Side-chain recognition between a minibinder and a sigma-70 region 4 family protein

The target was a Verrucomicrobiota protein of the sigma-70, region 4 family, or possibly one domain of it. Its binding site comprised a leucine-rich helix, a nearby serine-rich loop and the start of the helix following that loop.

Target sequence: MVVLEDQLLLRDLLSSLAVTIPGIMVVGEALEGREALKLCEEEKPDIVMFEMYLPGLNGIEILRQYSPKNPGTRFIAISANFTPDSIRELLELGCHGIVSKSSSAAKLKEGLREVKSGSGYLCPICASLLRESHLVGSAVAKKKNRLSNREREVLQAVAEGFSTKQIAEMLEVSVKTIEAHRANLMKKLDARSAVELTRCAFELGIIELPGQSKPAAYTMPT

Starting binder, 66 residues: RTKEEIGQRFVDEYERSRDGENNELIKFALHFLGAFFDPIEEAAANITDDSIPEAIEILREELAAQ

Predicted complex (target, then binder):
Amino acid sequence: MVVLEDQLLLRDLLSSLAVTIPGIMVVGEALEGREALKLCEEEKPDIVMFEMYLPGLNGIEILRQYSPKNPGTRFIAISANFTPDSIRELLELGCHGIVSKSSSAAKLKEGLREVKSGSGYLCPICASLLRESHLVGSAVAKKKNRLSNREREVLQAVAEGFSTKQIAEMLEVSVKTIEAHRANLMKKLDARSAVELTRCAFELGIIELPGQSKPAAYTMPT
Amino acid sequence: RTKEEIGQRFVDEYERSRDGENNELIKFALHFLGAFFDPIEEAAANITDDSIPEAIEILREELAAQ
């Protein structure tokens, strides 16, 4: 399996916990989402344990982009801040396990064993969130789904405060290509500035506010 | 990595952090450290911001016993 977590200490703890389960081997780890996607493509893991929110490329985008091309790969999501909408999106994308970071180690191990066996797992905290919600299709989810993969990647990078030049370097495309994506985003989201795009990214659940900061540790080069 | 190495890295990171700045991360880590240290499992079961220092002392005592 691979472990995708931006907090180094927590990543190492999760990896050490996972290898206590018979038949689990951690073959790779990543702190950043674009590195994480490359790691998944190189290692072709049977299981991906991922934080939903990763710098550069969110873990949910890795699920969205990697899972259709790799149907044998199973995904287990972890996060501090699941909502009913984010849980529903993970399930729609075919995520096998969903575990809150507020869960005990025993619940995480249970989830890993279930996912390893081919079963689904929804921790009690996340199950309660879904039971308390009224299942109504979200306009936010529909608006988010109208964006292309590249447009969601660009929107996250804009919301993280990267310049058009920096985004072009990160995505290995021309500045002109990124300018076109930003223009399409502004049109699709009815936004007229980078500030408005950042608000849209928050409303779509691409970034967390308040309490989300862009710490210097997230500026590590790929 | 051994559980002792994991525990010591956690203590070092806690000592480096500012008062209250990373309490949510610390609580998440204590929940998972409970898998490696039985006294930590008990301390983490109902962990609050106020009980974090007590849980850290329990971990230090476990590491010192090695």
């Amino acid at each position: 399996m691979v472990v995708l977590e931006d907090q180094l200490l927590l990543r190492d703890l999760l990896s050490s916990l996972a290898v206590t389960i018979p038949g689990i081997m951690v073959v790779g780890e990543a702190l950043e989402g674009r590195e994480a996607l490359k790691l998944c493509e190189e290692e072709k893991p049977d299981i991906v344990m991922f934080e939903m929110y990763l710098p550069g490329l969110n873990g949910i985008e890795i699920l969205r982009q990697y899972s259709p091309k790799n149907p044998g790969t199973r995904f287990i999501a972890i996060s501090a801040n699941f909502t009913p909408d984010s849980i529903r999106e993970l399930l729609e994308l075919g995520c096998h396990g969903i575990v809150s970071k507020s869960s005990s180690a025993a619940k995480l191990k249970e989830g890993l064993r279930e996912v390893k066996s081919g079963s689904g797992y929804l921790c009690p905290i996340c199950a309660s969130l879904l039971r308390e919600s009224h299942l109504v299709g979200s306009a936010v989810a529909k608006k988010k789904n109208r964006l292309s993969n590249r447009e969601r990647e660009v929107l996250q990078a804009v919301a993280e405060g990267f310049s058009t030049k920096q985004i072009a370097e990160m995505l290995e495309v021309s500045v002109k290509t990124i300018e076109a994506h930003r223009a399409n985003l502004m049109k699709k989201l009815d936004a007229r500035s980078a500030v408005e795009l950042t608000r849209c990214a928050f409303e779509l659940g691409i970034i967390e506010l308040p309490g989300q900061s862009k710490p210097a540790a997230y500026t590590m080069p790929t | 990595r051994t559980k002792e190495e994991i525990g010591q890295r956690f203590v070092d990171e806690y000592e480096r952090s500012r008062d209250g700045e990373n309490n949510e991360l610390i609580k998440f880590a204590l929940h998972f450290l409970g898998a490696f240290f039985d006294p930590i499992e008990e301390a983490a079961a109902n962990i609050t911001d106020d009980s974090i220092p007590e849980a850290i002392e329990i971990l230090r005592e476990e590491l010192a016993a090695q």

Nothing was measured at the bench; all structures and effects on binding were computed. Each mutant carried one swap in the binder and was compared with the running best, initially the starting design.

1. A35R replaced an alanine in the binder's second helix that grazed target L17 and A105. The predicted outcome was a loss of affinity. The mutant could not be placed reliably on the target, perhaps because a long, charged side chain fitted poorly beside these nonpolar residues.

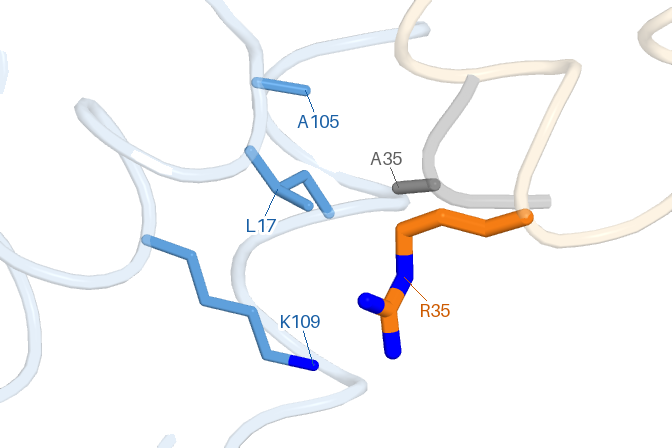
A35R near target L17, A105 and K109, with the old side chain gray, the new one orange and target residues blue. Here and below, any dashes link polar atoms that lie close in one sampled model; the text counts only contacts that most of the models share.

2. F36M exchanged a second-helix phenylalanine that rested against target S16, L17 and T20. The model expected binding to fall. No dependable bound arrangement emerged, suggesting that flexible methionine, though hydrophobic, could not stand in for a broad, rigid ring.

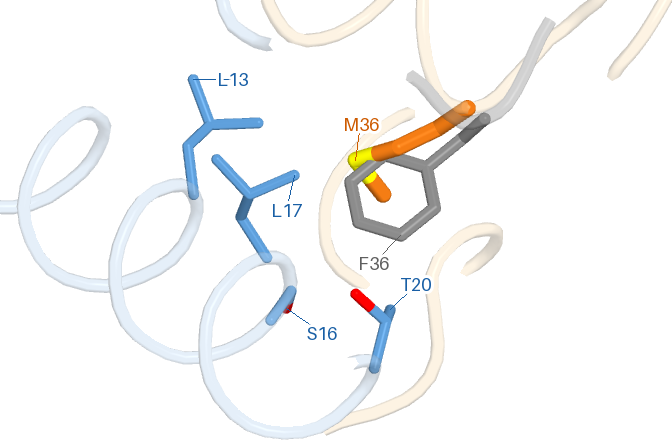
F36M beside target L13, S16, L17 and T20.

3. F28T altered a second-helix residue lying against target A80 and K101. Scored against the target, the mutant showed a computed gain in affinity and became the running best. Threonine kept the contact with target K101 and met L10 in place of A80. A compact, branched side chain may have fitted more easily between the target's helix and loop.

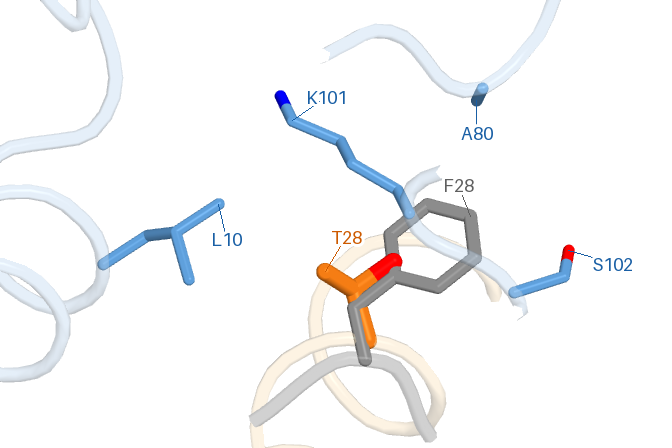
F28T among target L10, A80, K101 and S102.

4. F36E put an acid in place of the ring that now covered target L13, S16, L17 and T20. One would expect this mutant to bind more weakly than the running best. Its position on the target was uncertain, plausibly because burying a carboxylate against leucines is costly.

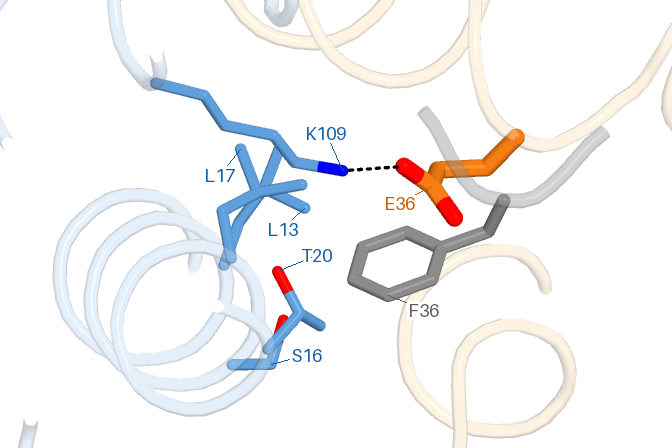
F36E with target L13, S16, L17, T20 and K109.

5. L33K changed a second-helix leucine that leaned on target L13. The predicted outcome was a large loss of affinity. No convincing complex formed in the model; lysine probably brought an unpartnered charge to a spot where two leucines had shielded each other from water.

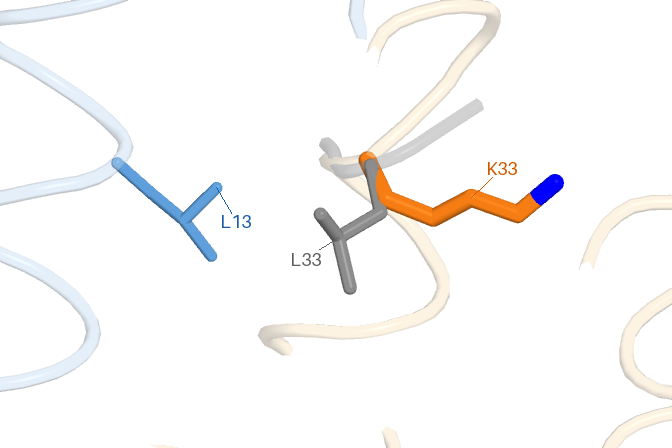
L33K beside target L13.

6. T28I replaced the threonine touching target L10 and K101. The model expected binding to hold, and threonine was retained. Isoleucine made the same contacts, while binder R9 parted from target L9. Both side chains branch near the backbone, so shape may have mattered more than the hydroxyl.

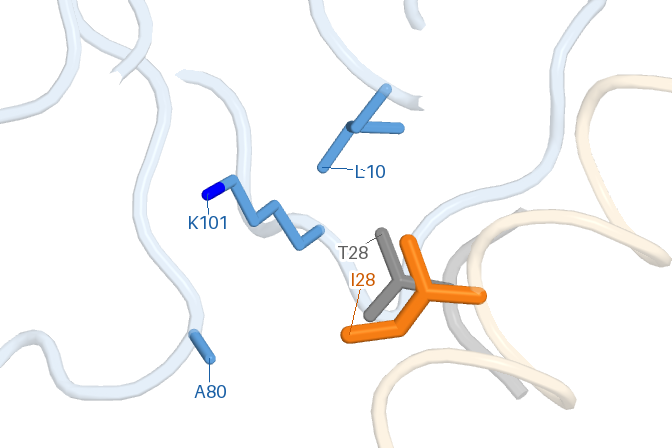
T28I among target L10, A80 and K101.

7. R1Y altered the binder's N-terminal loop, where arginine lay against target D12 and formed salt bridges with D12 and E29. Computed affinity was about the same, and arginine stayed. Tyrosine lost both bridges but still touched target D12, against which binder I6 and R9 now also packed. The added packing may have offset the loss, or the bridges may have contributed little.

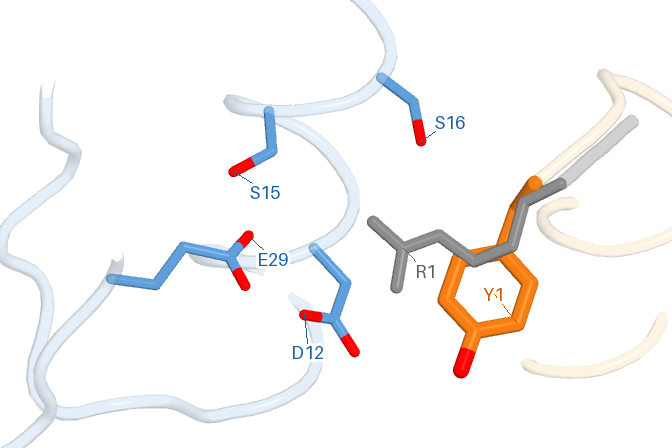
R1Y with target D12, S15, S16 and E29.

8. L33Y substituted an aromatic ring for the leucine against target L13. Weaker binding was expected than for the running best. Tyrosine still met L13, binder A29 reached target L9, and binder H31 hydrogen-bonded to the backbone of target S103. However, binder R9 and F32 lost their packing with target L9 and L14, respectively, suggesting that the ring shifted the binder into a poorer fit.

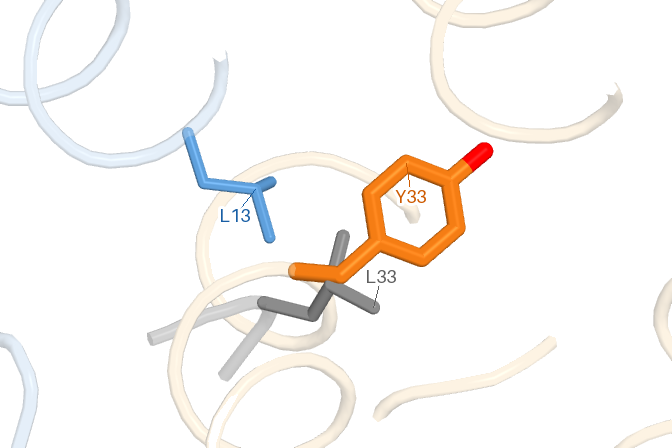
L33Y beside target L13.

9. H31W enlarged a second-helix histidine that only brushed target K101, S102, S103 and A105. The prediction was a loss of affinity. Tryptophan made only glancing contact with target S102, S104 and A105, and binder R9 left target L9. The bulky ring probably suited this polar loop poorly.

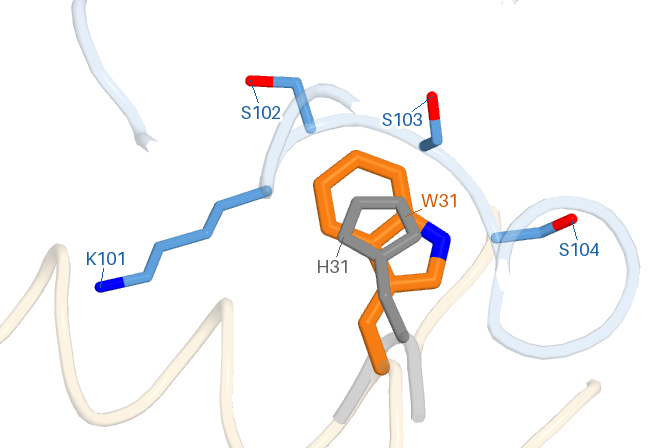
H31W alongside target K101, S102, S103 and S104.

10. N46S changed a binder loop residue that had no lasting contact with the target. The model expected binding to stay level, and the swap was not kept. Serine likewise stayed clear of the target, which probably explained the indifference.

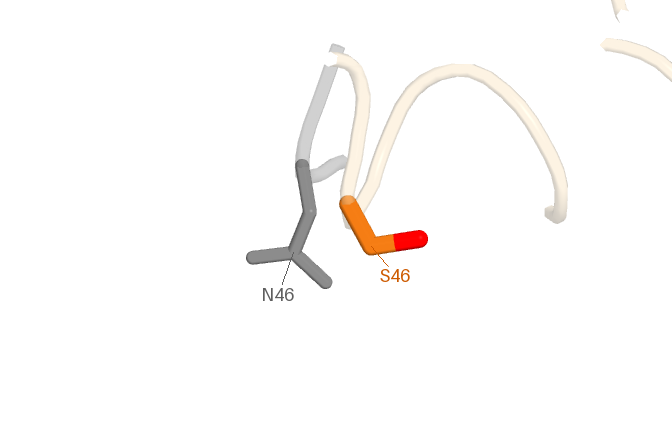
N46S, with no target residue near enough to be drawn.

11. H31E made an acid of the histidine skimming target K101, S102, S103 and A105. The mutant scored about the same in predicted affinity, so histidine remained. Glutamate lay against target S104 and hydrogen-bonded to the backbone of A105. Any benefit may have been cancelled as binder R1 approached the like-charged target R11 and binder R9 lost target L9.

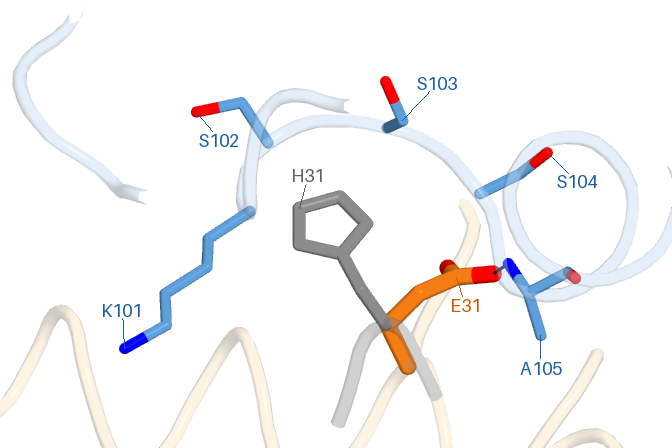
H31E alongside target K101, S102, S103, S104 and A105.

12. A35L enlarged the alanine that, in the running best, sat against target L17. One would expect this mutant to bind far more weakly. The model found no trustworthy placement for it. Since leucine and arginine both fared badly here, size seemed a likelier cause than charge.

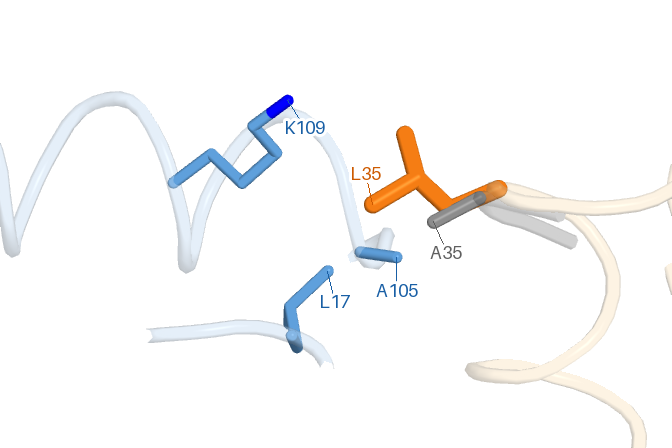
A35L near target L17, A105 and K109.

13. F36S put a small polar residue in place of the ring spanning target L13, S16, L17 and T20. The predicted outcome was a steep loss of affinity. The bound geometry was unresolved, as with methionine and glutamate; serine presumably covered the least of this patch.

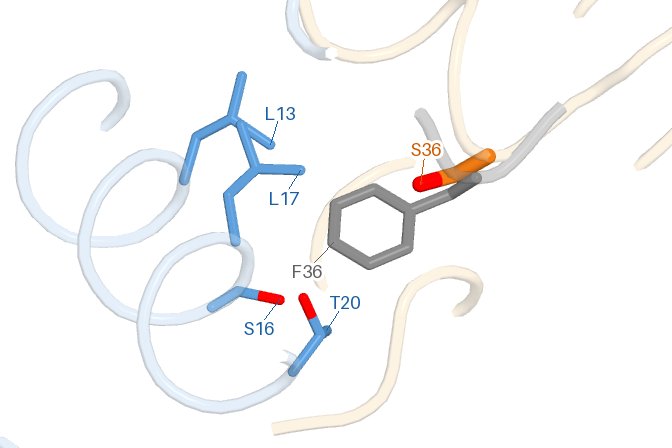
F36S beside target L13, S16, L17 and T20.

14. R9G removed a first-helix side chain that touched target L9 and formed a salt bridge with D12. The model expected binding to hold, and arginine was kept. Glycine made no persistent contact, while binder I6 gained one with target S16. The salt bridge appeared dispensable, as ion pairs exposed to water often are.

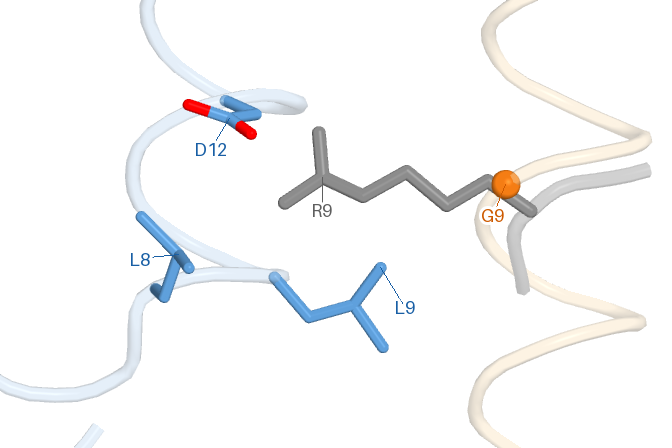
R9G near target L8, L9 and D12.

15. F10V shortened a first-helix residue resting on target L9. Scored against the target, it gave a large computed gain in affinity and joined F28T in the running best. Valine preserved the contact, and binder R9 now also packed against target D12. The smaller side chain may have let the helix settle closer, although so modest a change in contacts did not explain the size of the gain.

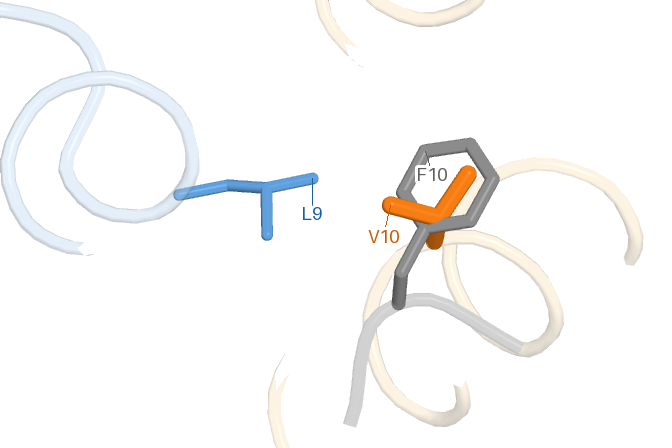
F10V beside target L9.

16. I6L moved the branch point of a first-helix side chain touching target L13. This mutant was expected to bind more tightly than the running best, and replaced it. Leucine reached both target D12 and L13. Binder F32 gained target L10 but lost L17, and binder F36 lost target L13. Because the two residues are isomers, the benefit probably came from shape or from leucine's greater preference for helices.

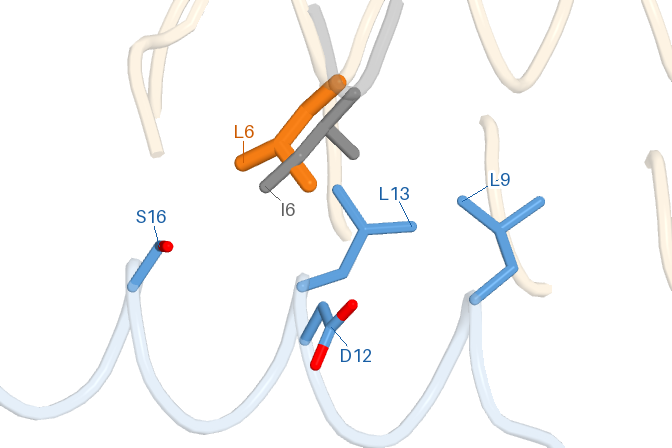
I6L among target L9, D12, L13 and S16.

17. A35P placed proline where alanine met target L17. The predicted outcome was a loss of affinity. Proline touched target L17 and A105, but binder H31 lost target S102, and binder F32 lost target L10 and L13. Lacking a backbone hydrogen-bond donor, proline probably distorted the second helix.

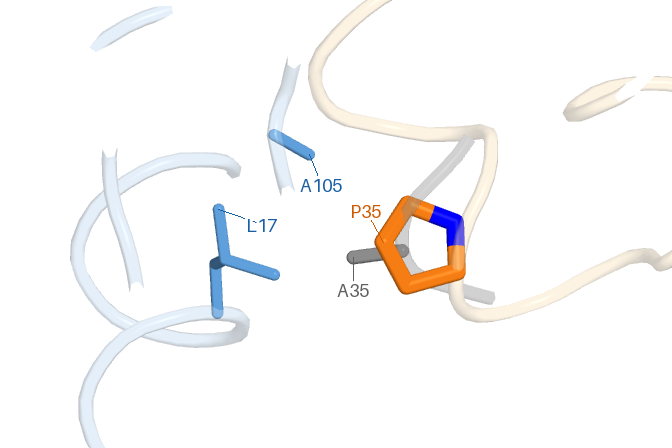
A35P near target L17 and A105.

The best design overall carried I6L, F10V and F28T. It was predicted to bind far better than the start, with a confidently modelled interface.

Final sequence: RTKEELGQRVVDEYERSRDGENNELIKTALHFLGAFFDPIEEAAANITDDSIPEAIEILREELAAQ

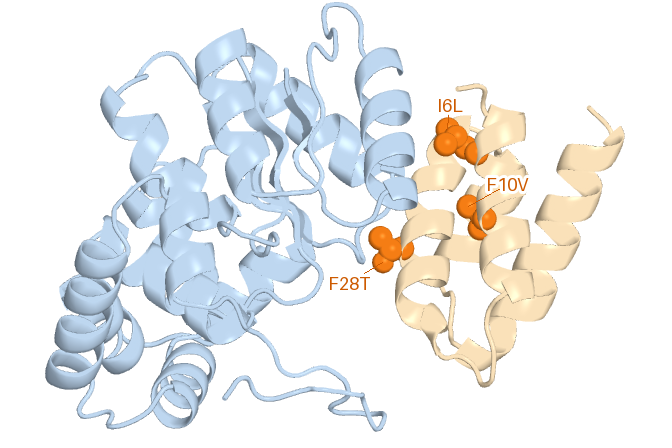
The final complex, with the target pale blue, the binder pale orange and the side chains changed by I6L, F10V and F28T as orange spheres.

The predictions favored a largely hydrophobic binder face laid along the target's leucine-rich helix. On the binder's second helix, F36 needed its ring over target S16, L17 and T20, position 33 preferred leucine against target L13, and position 35 did best as a small alanine beside target L17. Binder F32 contacted target L10, L13, L14 and L108, and binder L25 met target Q7 and L10, though neither was varied.

Elsewhere, compact branched residues were favored over phenylalanine: valine at binder position 10, against target L9, and threonine or isoleucine at 28, against target L10 and K101. Leucine suited binder position 6, while the salt bridges of binder R1 or R9 could be given up, one residue at a time, at little predicted cost. The binder changes to avoid were charge at 33 or 36, loss of the ring at 36, bulk or proline at 35, and large aromatic rings at 31 or 33.